# Shaping a minibinder against a translation elongation factor-like protein

The surface this binder covered was a patch of strands and loops on a translation elongation factor-like protein from Candidatus Harrisonbacteria. An aromatic strand ran into a loop bearing serine and lysine. Nearby lay a charged loop with arginines and a glutamate, and another loop offering alanine and threonine.

Target sequence: MPSIKKPASIGRVTHFFSKIKVAIIKFKKPIKTGVKIHILGATTDFKMPVGSMEYDHEKISIAKKGKEVGMRVKYRVREGDEIFEVK

The starting minibinder had 85 residues: SNMSREELIEYLEEDAANRTQDIKDYKALLKKALRLIKEIKASGDKSEPAKEKAQALVNKFNKAKSLIARTERKLAEAEAQLAAL

The predicted pose of the binder on its target:
Amino acid sequence: MPSIKKPASIGRVTHFFSKIKVAIIKFKKPIKTGVKIHILGATTDFKMPVGSMEYDHEKISIAKKGKEVGMRVKYRVREGDEIFEVK
Amino acid sequence: SNMSREELIEYLEEDAANRTQDIKDYKALLKKALRLIKEIKASGDKSEPAKEKAQALVNKFNKAKSLIARTERKLAEAEAQLAAL
Repeated sequence: MPSIKKPASIGRVTHFFSKIKVAIIKFKKPIKTGVKIHILGATTDFKMPVGSMEYDHEKISIAKKGKEVGMRVKYRVREGDEIFEVK
Repeated sequence: SNMSREELIEYLEEDAANRTQDIKDYKALLKKALRLIKEIKASGDKSEPAKEKAQALVNKFNKAKSLIARTERKLAEAEAQLAAL
């Protein structure tokens, strides 16, 4: 039987600033702006491209592994939501 | 980075409001999952698709329960920090 493989998470939401719709995300590998992602949790399910990111109040184009980066999101996200890359 | 007292209060109040809303959303998911499980049981449908659907709903119920517990602890932590300010 072929095994069913779940896609590997590439990051996780650690915080959400709801007034400005900014998620704090910790990526597990380097991620460039433009990469299409799927943000998924118990009550969260949507896709978007990685847009403008910030680290330490400065704009960045590549999120480094393990660093918490700020990114505007289209809809509400929650701590613990997982991030997946979309082909 | 060091936040002023006012900035920290705003952060914690927003965090607490977000967690309160998340708990509401998770409780709604928990109630919906339980209702749908009961509907499958009441239907008498013992087909494999019905069993798979019921199991997925049980998994969602358990996940929502876990998220509620964790989020309630985090909310209490935020509220305690606010009270200390």

Every structure and binding outcome described here was predicted by computer, and none was measured.

The binder's first helix made most of the contacts, from Tyr11 to Leu29, while Arg70 reached over from the second. Each trial altered the best design so far, called the parent sequence. All changes refer to binder residues.

## The aromatic strand and the charged loop

In trial 1, the predicted outcome of p.Glu14Arg was a large loss of binding. Binder Glu14 had rested against target Phe17 and Lys19, hydrogen bonding to Ser18 and to the backbone of Ser18 and Lys19. The variant could not be placed reliably on the target. Arginine is long, positive and unable to accept hydrogen bonds as glutamate does, which probably made it a poor match for this loop.

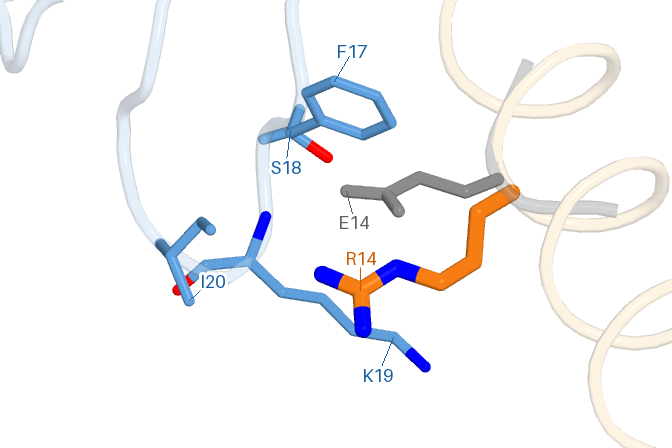
The p.Glu14Arg variant laid onto its parent's pose, with the old side chain gray, the new one orange, and target Phe17, Ser18 and Lys19 blue. The close-ups each come from a single predicted structure, whose polar contacts are dashed; some don't hold up in repeat predictions, and the text doesn't count them.

With p.Asp22Tyr in trial 2, the modelled grip loosened sharply. Binder Asp22 had formed salt bridges with target Arg76 and Arg78, and no dependable complex emerged without it. A bulky, neutral ring presumably could not replace a compact acid between these positive charges.

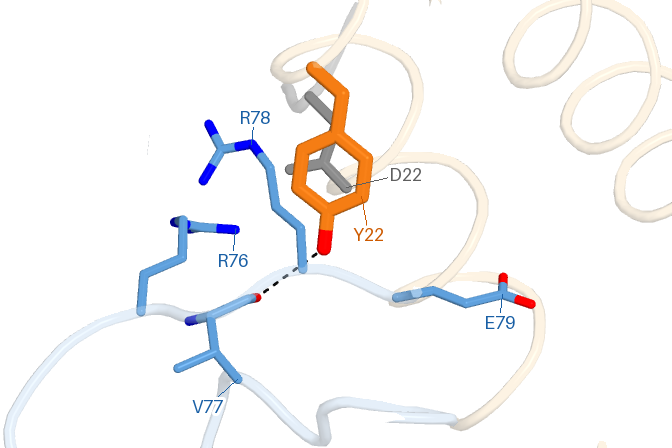
The p.Asp22Tyr change beside target Arg76, Arg78 and Glu79.

Trial 3 combined p.Tyr11His, p.Glu14Asn and p.Arg19His, which together were predicted to be about neutral for binding. Binder His11 lay against target His15 and Phe17, as tyrosine had, and added a hydrogen bond to His15. Binder Asn14 still bonded to target Ser18, but traded the backbone of Lys19 for that of Phe16.

Binder positions 19 and 70 lost their salt bridges to target Glu79, while binder Asp15 and Asn18 gained hydrogen bonds to target His15 and Arg76, respectively. Gains and losses may have cancelled, and the parent sequence stayed.

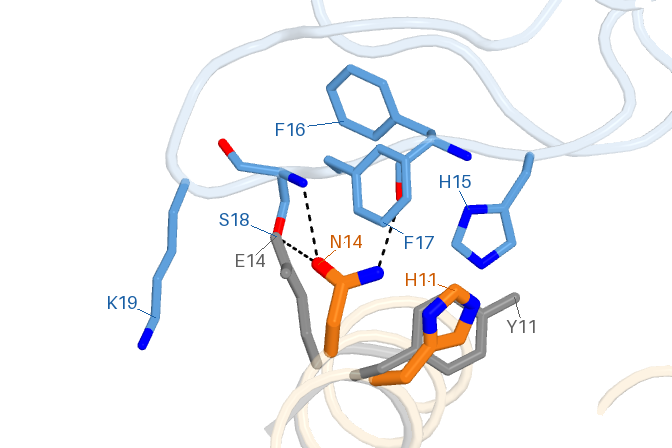
The p.Glu14Asn and p.Tyr11His changes along target His15 through Lys19.

## The second helix and the threonine loop

Trial 4, p.Lys60Ile, brought no real change in computed binding and was not kept. Neither side chain at this second-helix position made lasting contact with the target. The salt bridge from binder Arg70 to target Glu79 disappeared at no apparent cost.

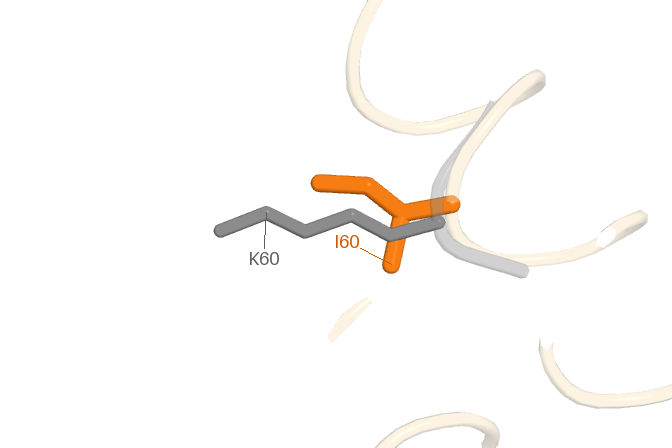
The p.Lys60Ile change, with no target residue near enough to draw.

The predicted grip of the p.Tyr26Val variant in trial 5 was far looser. Binder Tyr26 had leaned on target Thr43, and the valine variant found no convincing position on the target. Valine may have been too short to cover the loop, and its branched shape is also less suited to a helix.

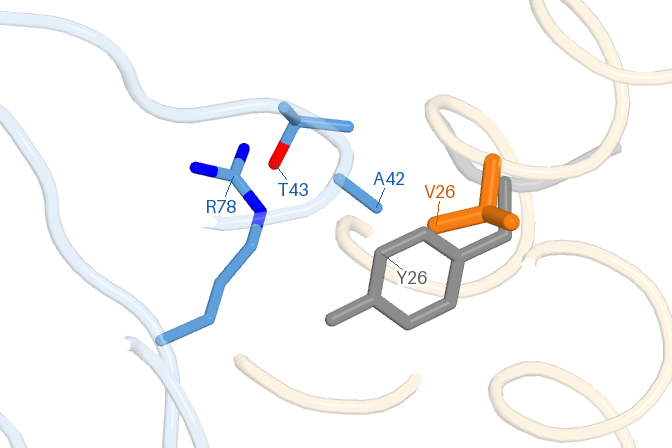
The p.Tyr26Val change near target Ala42, Thr43 and Arg78.

## Along the binding face of the first helix

In trial 6, p.Glu14Arg, p.Asn18Gln and p.Lys74Ala were together expected to be highly detrimental to binding. Binder Asn18 had hydrogen bonded to target Ser18 and the backbone of Phe16, whereas binder Lys74 only grazed target Glu79. No trustworthy arrangement remained. Since Arg14 had been disruptive alone, the trial said little about the other changes.

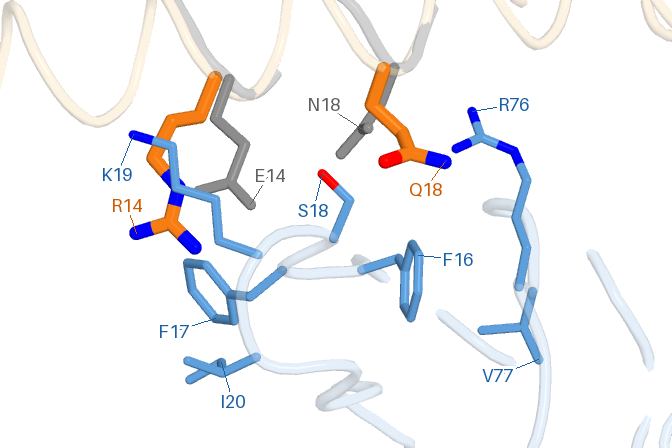
The p.Asn18Gln and p.Glu14Arg changes laid onto the parent's pose, near target Phe16, Ser18, Lys19 and Arg76.

For trial 7, the computed outcome of p.Tyr11Phe, p.Glu14Lys and p.Asp25Glu was a large loss of binding. The original side chains had reached from the target's aromatic strand to its Thr43 and Arg78, but their replacements could not be located with any certainty. Another positive residue at binder position 14, beside target Lys19, was a plausible cause, though it was not isolated.

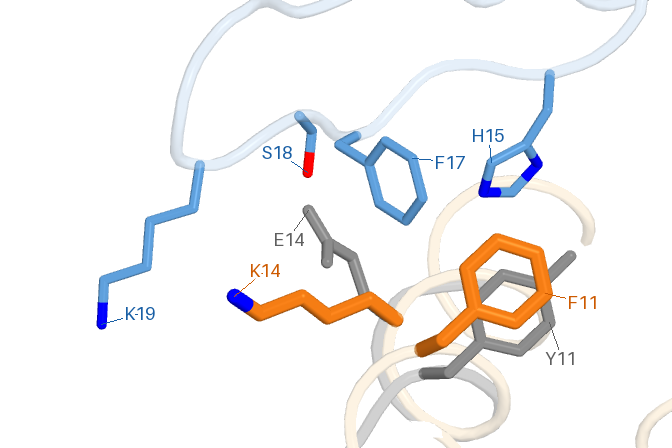
The p.Glu14Lys and p.Tyr11Phe changes with target His15, Phe17, Ser18 and Lys19.

## Around target Arg76, Arg78 and Glu79

Trial 8 introduced p.Arg19Val, and the modelled grip loosened. Valine made no lasting target contact, and target Glu79 lost its salt bridges with binder positions 19 and 70. New links from binder Glu10 to target Lys19 and from binder Asn18 to target Arg76 apparently did not compensate. The missing charge probably mattered, although its loss had been tolerated with histidine and the accompanying changes in trial 3.

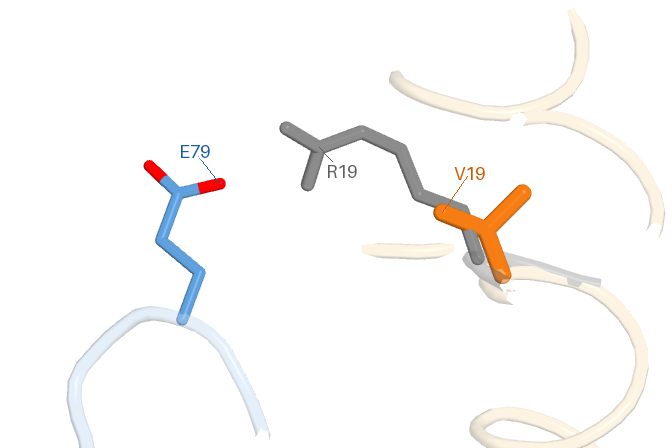
The p.Arg19Val change opposite target Glu79.

In trial 9, p.Asp25Glu alone was predicted to benefit binding. Binder Asp25 had touched target Thr43 and paired with Arg78. Glutamate kept the salt bridge and formed a hydrogen bond to Thr43, although binder Leu29 lost contact with that threonine. The extra methylene seemed to give the acid a more useful reach, and Glu25 entered the parent sequence.

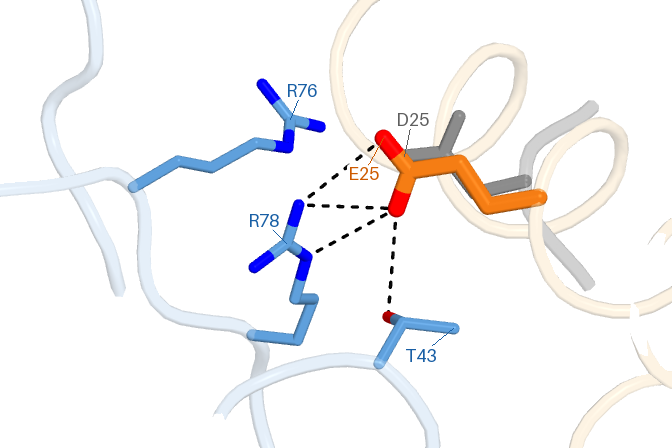
The p.Asp25Glu change among target Thr43, Arg76 and Arg78.

The computed outcome of p.Arg19Lys in trial 10 was a gain in binding. Lysine preserved the salt bridge to target Glu79. Binder Arg70 lost its own bridge there, while binder Glu25 gained one to target Arg76. Keeping the charge on a slimmer side chain may have let the helix settle better, and the change was carried forward.

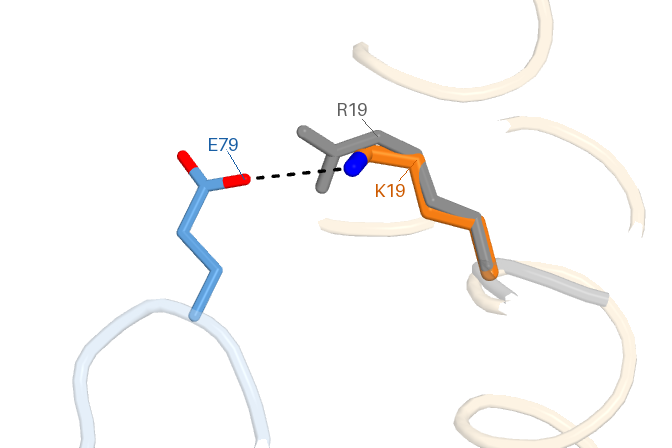
The p.Arg19Lys change facing target Glu79.

## Between target His15 and Glu79

Trial 11 combined p.Asp15Glu, p.Lys19Arg and p.Lys60Ile, and the predicted grip loosened greatly. Binder Glu15 lost the contact that aspartate had made with target His15. Binder Arg19 still paired with target Glu79, and Ile60 stayed out of the interface. Elsewhere, binder Asn18 lost its bond to the target's Phe16 backbone, Asp22 its close fit against target Arg78, and Glu25 its bridge to target Arg76. The disturbance seemed to run along the helix, but no single change could be blamed.

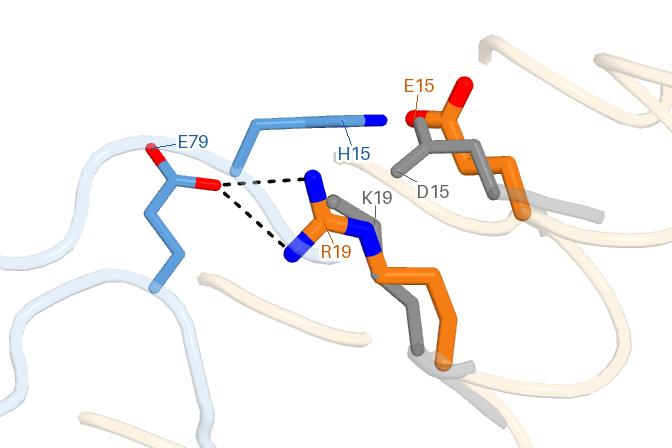
The p.Lys19Arg and p.Asp15Glu changes near target His15 and Glu79.

On its own in trial 12, p.Asp15Glu was expected to be detrimental to binding. The longer acid left target His15 and approached target Glu79, where the like charges probably repelled. The same lengthening had helped at position 25, so its value appeared to depend on what lay within reach.

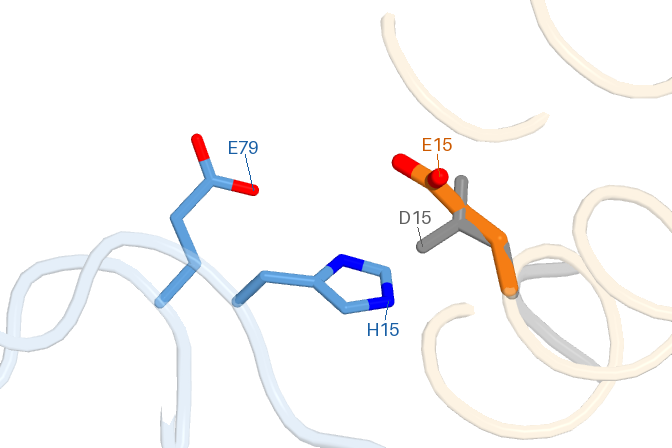
The p.Asp15Glu change with target His15 and Glu79.

In trial 13, the predicted outcome of p.Lys19Arg, p.Lys60Ile and p.Thr71Asp was a gain in binding. Binder Arg19 kept the bridge to target Glu79, and Ile60 again had no stable partner on the target. Binder Thr71 had also lacked one, but Asp71 now sat close to the like-charged Glu79.

Binder Arg70 came to rest against Glu79 and hydrogen bonded to its backbone. Meanwhile, binder Asp15 eased off target His15, Glu25 lost its bridge to target Arg76, and Lys74 no longer pressed against Glu79. Asp71 may have helped position Arg70, but these mixed contacts did not clearly explain the gain. All three changes passed into the parent sequence, with the credit undivided.

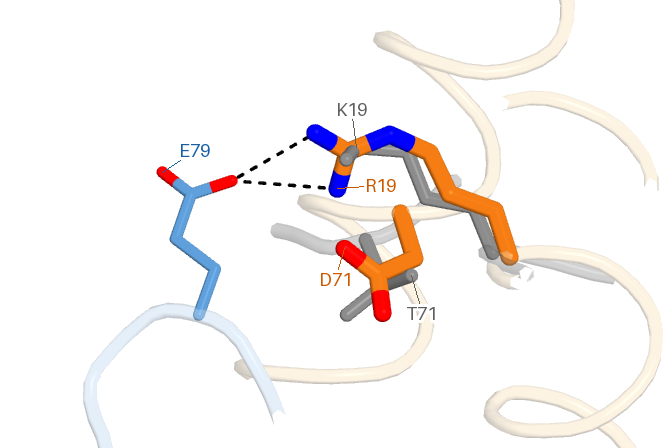
The p.Lys19Arg and p.Thr71Asp changes around target Glu79.

## The backbone around target Ser18

With p.Glu14Asp, p.Asp15Glu and p.Arg19Leu in trial 14, the modelled grip became much looser. The shorter binder Asp14 still bonded to target Ser18 but lost Phe17 and Lys19. Binder Glu15 again approached target Glu79, and Leu19 gave up the salt bridge there. Binder Arg70 and Asp71 also drew back from Glu79, while Asn18 gained a bond to target Arg76. Any of the three changes could have contributed.

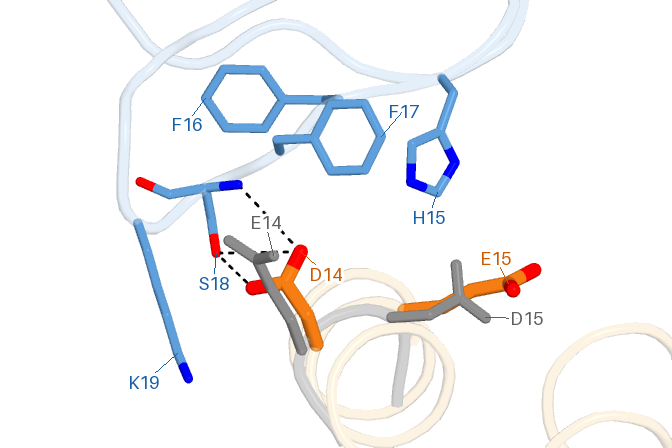
The p.Glu14Asp and p.Asp15Glu changes along target His15 through Lys19.

In trial 15, p.Asn18Gln was predicted to be severely detrimental to binding. Binder Asn18 had bonded to target Ser18 and the Phe16 backbone, and through its own backbone to target Arg76. Glutamine carries the same amide, yet the variant had no reliable binding position. This site appeared to demand a particular length as well as the chemistry.

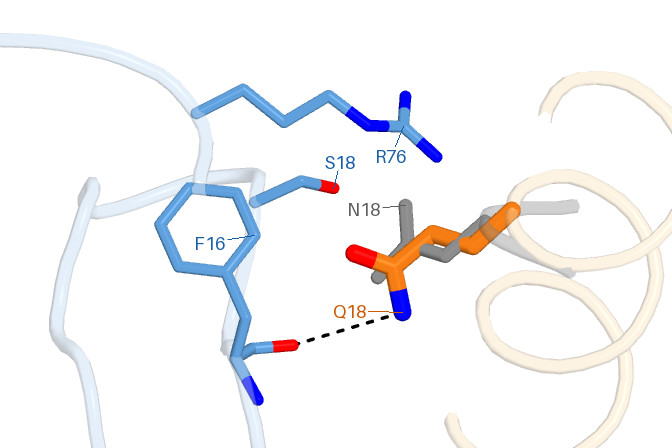
The p.Asn18Gln change among target Phe16, Ser18 and Arg76.

## Both helices at the charged loop

The computed outcome of p.Arg19Lys, p.Glu39Gln and p.Arg70Lys in trial 16 was a large loss of binding. Binder Lys19 retained the bridge to target Glu79, and position 39 stayed outside the interface. Binder Lys70 merely brushed target Glu79 and Gly80, without arginine's backbone hydrogen bond.

Binder Asp15 returned to target His15 but also neared Glu79, which binder Lys74 now leaned on and Asp71 had left. Because lysine at position 19 had helped earlier, losing Arg70 was a reasonable but unproven explanation.

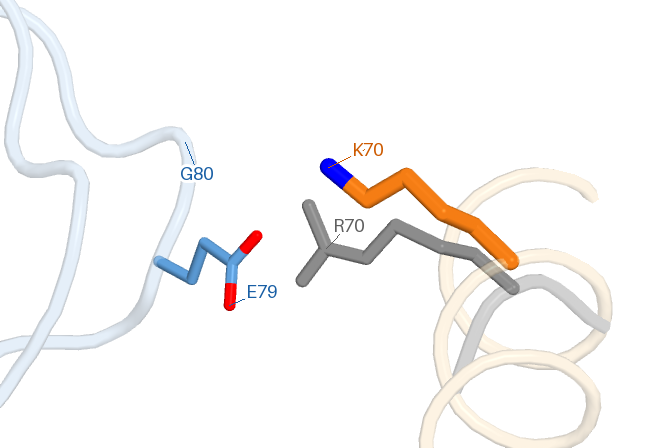
The p.Arg70Lys change beside target Glu79 and Gly80.

In trial 17, the predicted grip of the p.Asp22Glu variant loosened drastically. Binder Asp22 had paired with target Arg76 and Arg78, but glutamate yielded no credible complex despite its identical charge. Together with the tyrosine result, this suggested that the site needed a short acid.

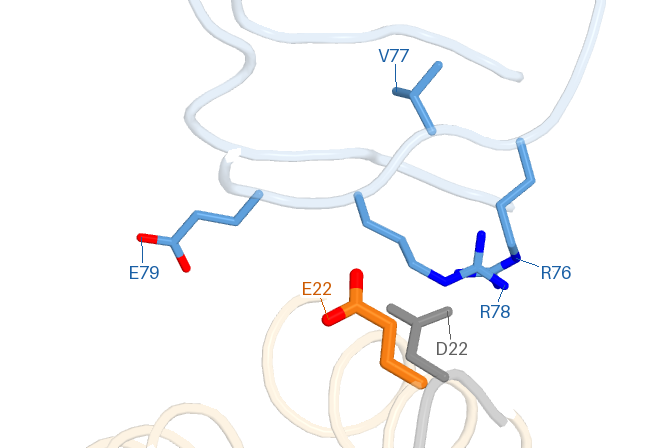
The p.Asp22Glu change near target Arg76, Arg78 and Glu79.

## The whole interface

The best design came from trial 13. It had a confidently modelled interface and was predicted to bind far better than the start. It carried p.Asp25Glu, p.Lys60Ile and p.Thr71Asp, with position 19 back to arginine.

Final sequence: SNMSREELIEYLEEDAANRTQDIKEYKALLKKALRLIKEIKASGDKSEPAKEKAQALVNIFNKAKSLIARDERKLAEAEAQLAAL

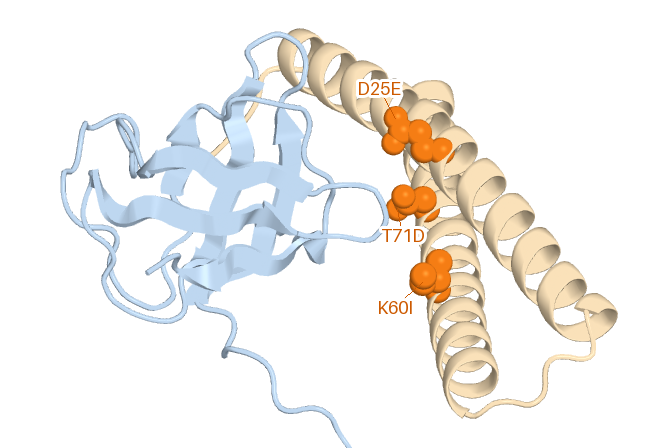
The final complex, with the target pale blue, the binder pale orange, and side chains that differ from the start as orange spheres.

Along the target's aromatic strand and serine loop, the predictions favored a ring at binder position 11, glutamate at 14 and asparagine at 18. His11 and Asn14 were tolerated within one combination. At the target's arginines, they favored a short acid at binder position 22 and a longer one at 25, with binder Tyr26 and Leu29 covering target Ala42 and Thr43. Target Glu79 was best served by lysine or arginine at binder position 19, joined in the best design by binder Arg70 and a salt bridge from Lys74.

The predictions argued against a positive residue at binder position 14, valine at 19 or 26, and longer side chains at 15, 18 or 22. On this surface they favored matching reach as closely as charge, since one extra methylene helped at position 25 and was very costly at 18 and 22.